# Side-chain swaps in a minibinder for a copper-binding protein

Target, a copper-binding protein from a Hyphomicrobiales bacterium: MNRTNAFCAGMFFSVAALTLAAPAYAHHSHANVVEETIELSGTVKEFEWTNPHSWITLDVVNNETGAHQEWLLEARAPAQLLRRGWQRDSLKPGDVVSVTLRPLRSGGPGGLVRLITFPDGSKLQDEQRAPDR

Starting minibinder: MEFSEYSEESLELAEKLVEKLREEGLGTKDYDNPEFAIIFKEFLEERGFSNEEILAFFKWFIGEEFDEEIVEDFEKFLNQ

Every structure and effect on binding described here is computed, not measured in an experiment.

## 1. W60F + F61M + F66D

In the binder's third helix, W60 rests against target A79, and the backbones of W60 and F61 hydrogen-bond to target R83. Loop residue F66 has no lasting contact.

Predicted affinity increases, and this variant becomes the parent sequence. F60 keeps its backbone bond but leaves A79, M61 only grazes R83, and D66 stays free. Binder E5 gains contacts with target Q80 and R83, so the benefit may be indirect.

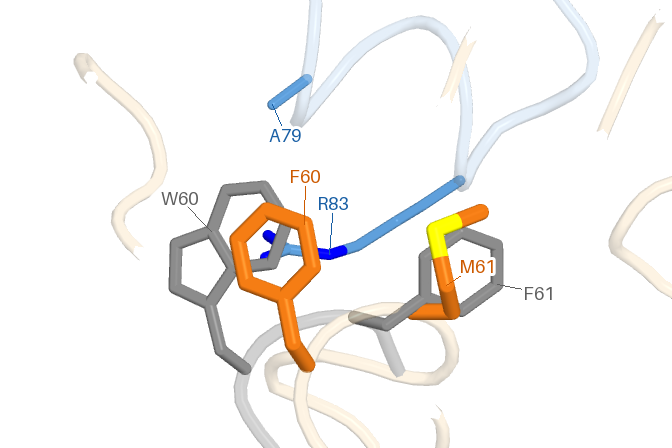
W60F + F61M near target A79 and R83, with old side chains gray, new ones orange and target residues blue. Only one of the repeated predictions is pictured each time, with dashes for its possible hydrogen bonds; the text follows the consensus of the predictions, so the two can differ.

## 2. K29E + I62F + E64D

Binder loop residue K29 brushes target R83, R84, E127 and Q128. The backbone of I62, in helix 3, bonds to target Q128, which binder E64 skims.

This variant is a much poorer predicted binder. All the swapped positions lose contact, and binder E65 leaves target R129. Bulk at 62 or charge reversal near target E127 could be responsible.

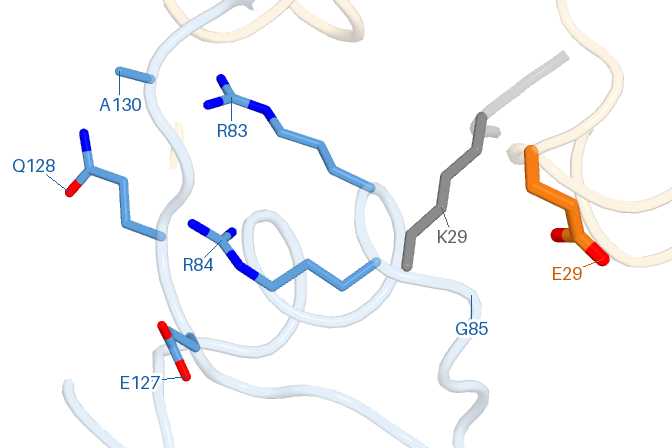
K29E beside target R83, R84, E127 and Q128.

## 3. G63D + E64D

These binder loop residues both lie lightly against target Q128, and G63 also against R83.

The pair is computed to be unfavorable. D63 merely grazes target R83 and R84, D64 disengages, and binder I62 and E65 lose their hold on Q128. Replacing a flexible glycine may distort the loop.

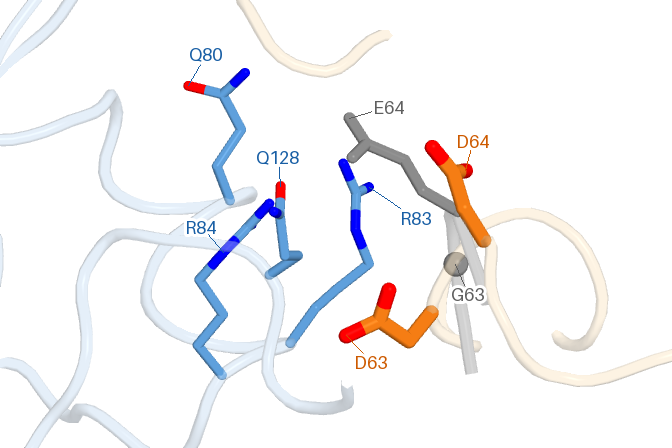
G63D + E64D with target Q80, R83, R84 and Q128.

## 4. E5I + E64Q

Near the binder's N-terminus, E5 hydrogen-bonds to target Q80 and forms a salt bridge with R83. Binder E64 has only its faint contact with target Q128.

The swaps are predicted to be harmless but no help, so the parent sequence stays. The binder shifts: I5 skims target N51, Q64 meets A130, and the backbones of binder Y6 and S7 bond to N51. These contacts may offset the lost salt bridge.

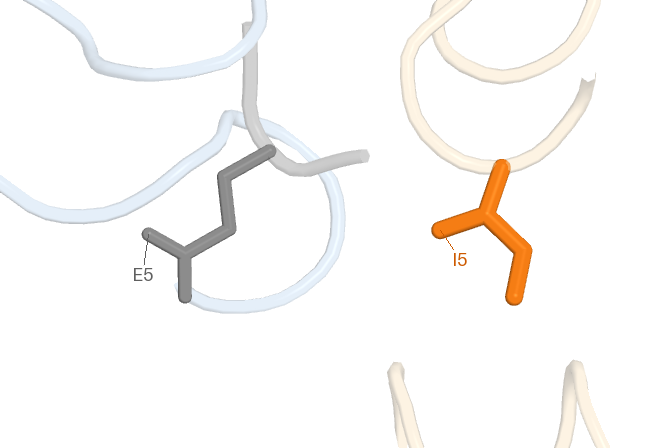
E5I, with the old binder laid onto the new pose.

## 5. E8Y + E15G

In the binder's first helix, E8 grazes target N51, while E15 hydrogen-bonds to target W49 and pairs with R88.

Predicted affinity decreases sharply, and the binder cannot be placed reliably. Glycine removes those E15 interactions and tends to weaken helices, though the bulky tyrosine may also contribute.

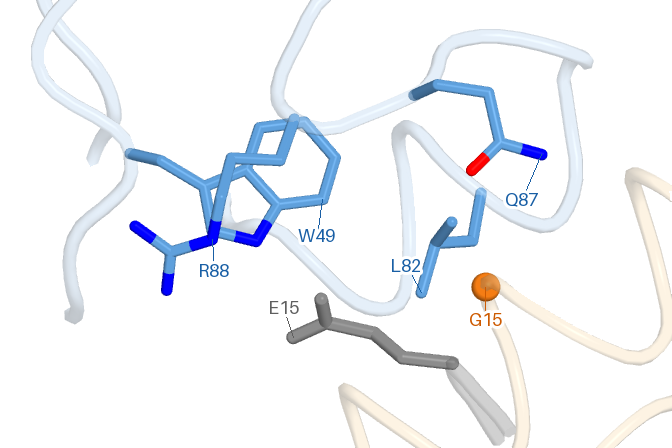
E15G facing target W49, L82, Q87 and R88.

## 6. R22N + F60D

R22, in binder helix 1, hydrogen-bonds to target Q87 and forms a salt bridge with D89. Binder F60 bonds through its backbone to target R83.

These swaps are expected to reduce affinity greatly, and no dependable pose emerges. Asparagine lacks arginine's reach and charge, and aspartate may destabilize helix 3.

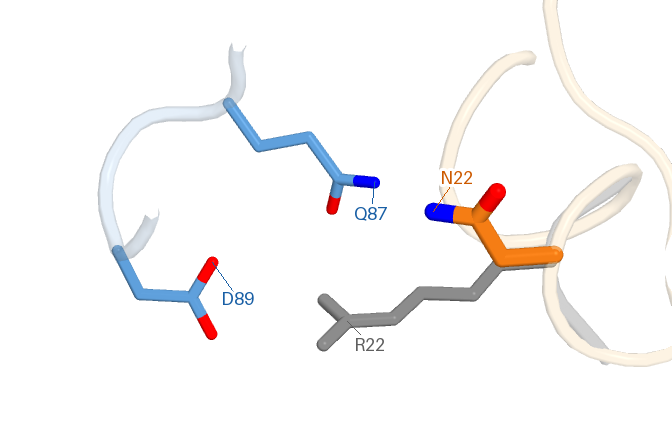
R22N near target Q87 and D89, with the variant laid onto the earlier pose.

## 7. E64I + E65I

Binder E64 skims target Q128, while its loop neighbor E65 lies against Q128 and R129, forming a salt bridge with the latter.

The result is a poorer predicted binder. Both isoleucines still reach Q128, but the R129 contact disappears, suggesting that hydrophobic bulk cannot replace charge pairing here.

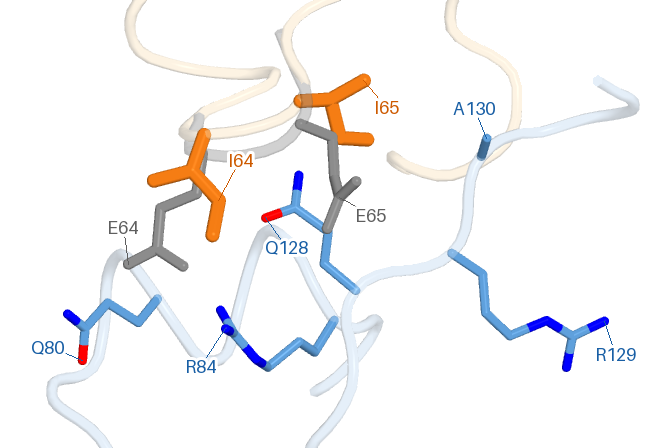
E64I + E65I near target R84, Q128 and R129.

## 8. Y6W + F60W

Binder loop residue Y6 nestles against target P52 and A77, and F60 has its backbone bond to target R83.

The larger rings are predicted to be harmful. W60 regains target A79, but W6 trades A77 for N51, and binder E5 and E65 lose packing. The extra bulk may unsettle the fit.

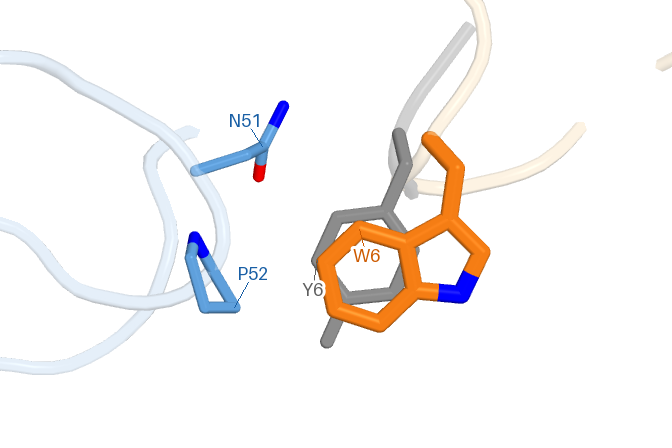
Y6W beside target N51 and P52, with the old binder laid onto the new pose.

## 9. Y31H + I62L

Binder loop residue Y31 brushes target R129, and I62 bonds through its backbone to target Q128.

This pair is expected to enhance affinity and joins the parent sequence. H31 makes no lasting contact, and L62 keeps the backbone bond. Binder E15, V18 and E64 settle against target W49, L82 and Q128, respectively, perhaps reflecting better overall seating.

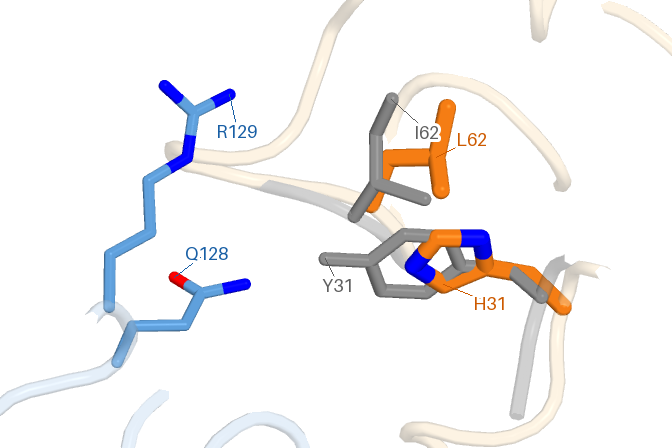
Y31H + I62L near target Q128 and R129.

## 10. R22Y + E65S

Binder R22 bonds to target Q87 and D89, while E65 rests along target Q128 and R129.

Predicted affinity decreases. Y22 still touches Q87 but makes neither the hydrogen bond nor the salt bridge, and S65 loses contact. Both sites seem to prefer long, charged side chains.

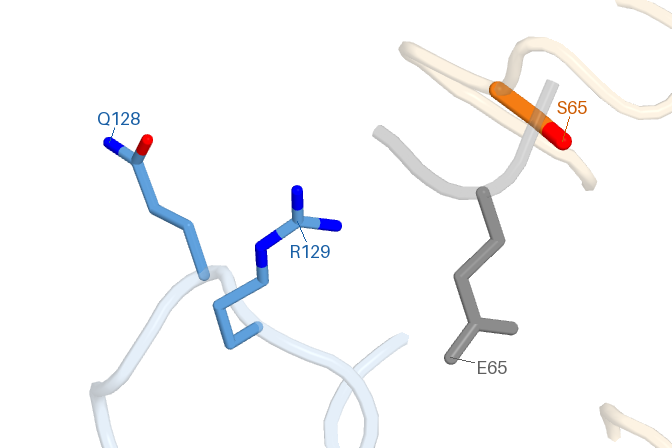
E65S with target Q128 and R129.

## 11. E64L + E65M

Binder E64 now forms a salt bridge with target R84 and a backbone bond to Q128. Binder E65 lies against target Q128 and R129.

The swaps are computed to be highly unfavorable, leaving the pose uncertain. Stripping both acids probably costs the loop its attraction to the target's arginines.

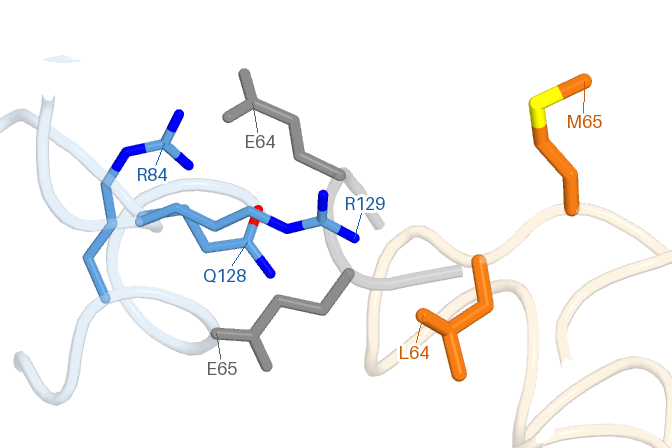
E64L + E65M near target R84, Q128 and R129, with the variant laid onto the earlier pose.

## 12. E15L + T28W

Binder E15 engages target W49 and R88, and loop residue T28 hydrogen-bonds to the target backbone at L82 and R83.

This variant is a far poorer predicted binder, without a trustworthy pose. Leucine cannot make glutamate's polar bonds, and tryptophan may crowd the target helix.

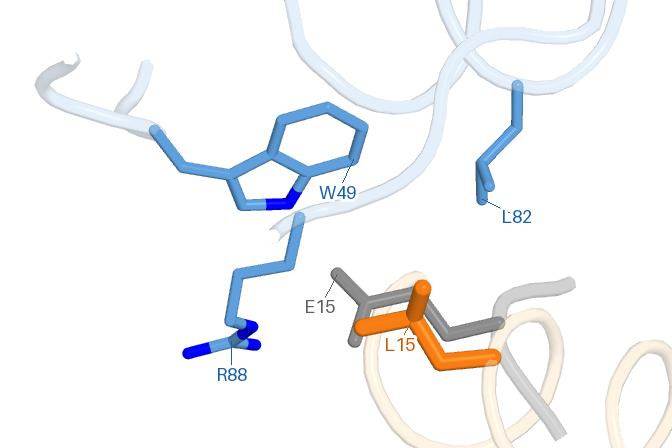
E15L facing target W49, L82 and R88.

## 13. E8D + T28L

Binder E8 now hydrogen-bonds to target N51, and T28 to the backbone of target L82 and R83.

The pair is predicted to be helpful and is carried forward. D8 keeps the N51 bond, while L28 only grazes L82 and R83, and binder V18 and K29 lose packing. The contacts do not explain the gain, but the threonine hydroxyl appears dispensable.

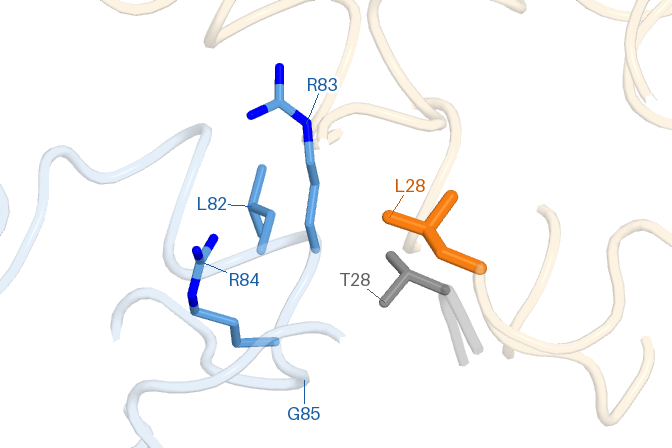
T28L beside target L82, R83, R84 and G85.

## 14. E5D + L28V

Binder E5 bonds to target Q80 and R83, while L28 sits loosely by target L82 and R83.

Predicted affinity increases, giving a new parent sequence. D5 retains the hydrogen bond and salt bridge, V28 fits against R83, and binder Y6 gains a hydrogen bond to Q80. Shorter side chains may allow a closer approach to this target helix.

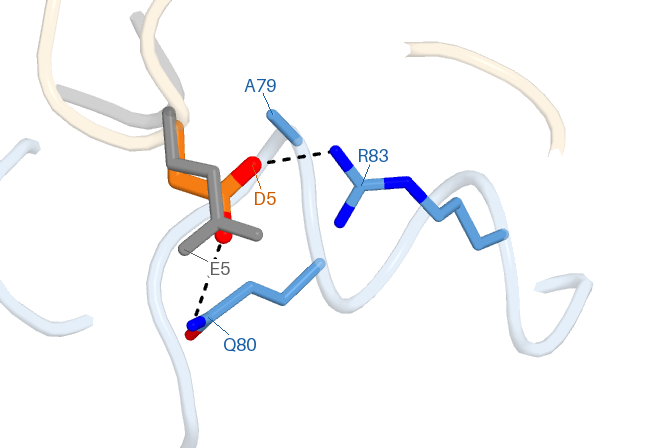
E5D with target A79, Q80 and R83.

## 15. D5R + E19H

Binder D5 pairs with target R83 and hydrogen-bonds to Q80. E19, in binder helix 1, has no lasting contact.

The swaps are expected to reduce affinity severely, and the binder finds no reliable placement. Repulsion between the new arginine and R83 is the likeliest cause, although H19 is not tested alone.

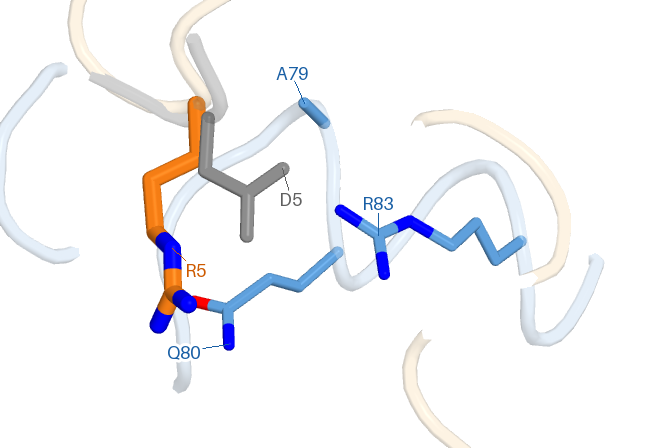
D5R near target A79, Q80 and R83.

## 16. D5E + D73S

Binder D5 holds target Q80 and R83, whereas D73, in helix 4, makes no sustained contact.

This combination is computed to be unfavorable. E5 keeps both partners and S73 stays free, but binder Y6 exchanges its Q80 bond for a backbone bond to target N51. The longer acid may displace its neighbor.

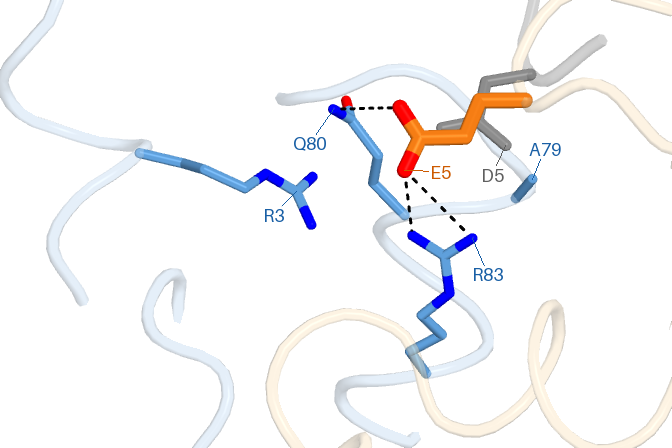
D5E beside target A79, Q80 and R83.

## 17. D5E + Y6N

Binder D5 and Y6 both hydrogen-bond to target Q80. D5 also pairs with target R83, and Y6 covers P52 and A77.

Predicted affinity decreases. E5 keeps the salt bridge, but the Q80 bonds vanish, N6 only skims target N51, and binder D8 loses its bond there. Asparagine probably cannot replace an aromatic ring against proline and alanine.

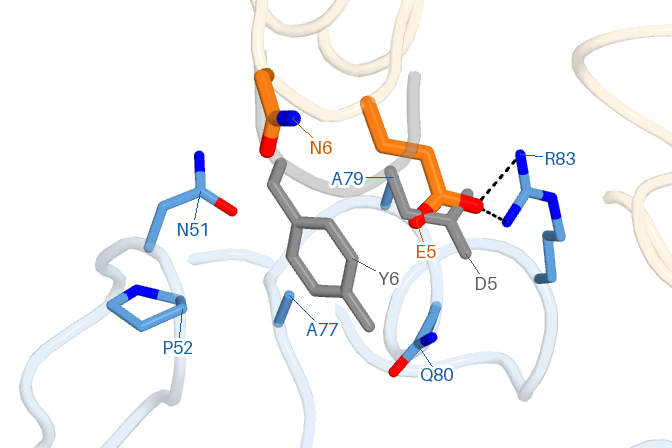
D5E + Y6N among target N51, P52, A77, Q80 and R83.

## 18. E64Q + E65L

Binder E64 pairs with target R84 and bonds through its backbone to Q128 and R129, despite the like charge of nearby E127. Binder E65 rests against target R129.

The swaps are predicted to be very harmful, with no dependable pose. Q64 was tolerated in variant 4, which kept E65, so losing both acids may be the problem.

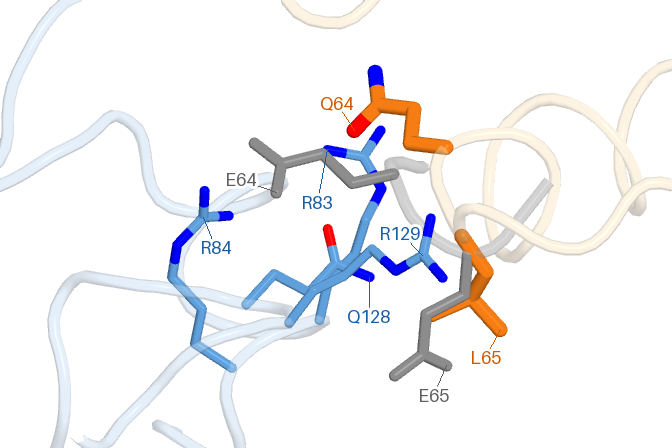
E64Q + E65L near target R84, Q128 and R129, with the variant laid onto the earlier pose.

## What this target wants

Variant 14 is the best overall, a far better predicted binder than the start, with a confidently modelled interface. It carries E5D + E8D + T28V + Y31H + W60F + F61M + I62L + F66D.

Final sequence: MEFSDYSDESLELAEKLVEKLREEGLGVKDHDNPEFAIIFKEFLEERGFSNEEILAFFKFMLGEEDDEEIVEDFEKFLNQ

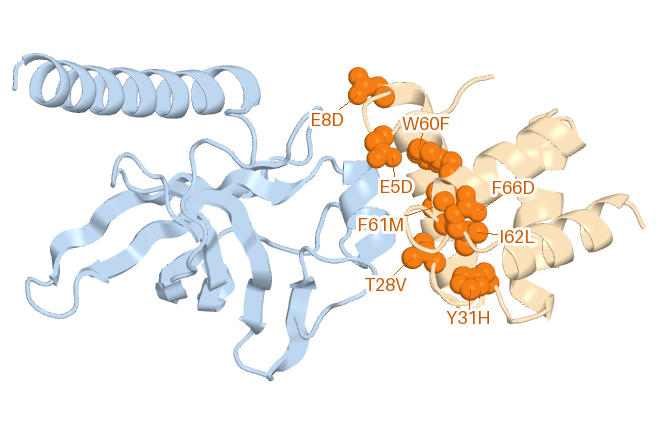
The final complex, with the target pale blue, the binder pale orange and side chains that differ from the start as orange spheres.

The predictions favor binder acids facing the target's arginines: D5 at R83, E15 at R88, and E64 and E65 at R84 and R129. They also favor a tyrosine at binder position 6 for target P52, A77 and Q80, a short acid at 8 for target N51, and a long hydrogen-bond donor, R22, for target Q87.

Moderate hydrophobic side chains suit other binder positions. L11 meets target P78 and V28 meets R83, while F60 and L62 bond through their backbones to target R83 and Q128, as K29 does to Q128.

The predictions argue against a positive charge at binder position 5, removing the acid at 15, or neutralizing both 64 and 65. Variants with tryptophan at 6 or 28, phenylalanine at 62, or aspartate at 60, 63 or 64 also fare worse. Since every variant combines swaps, these single-position preferences remain inferences.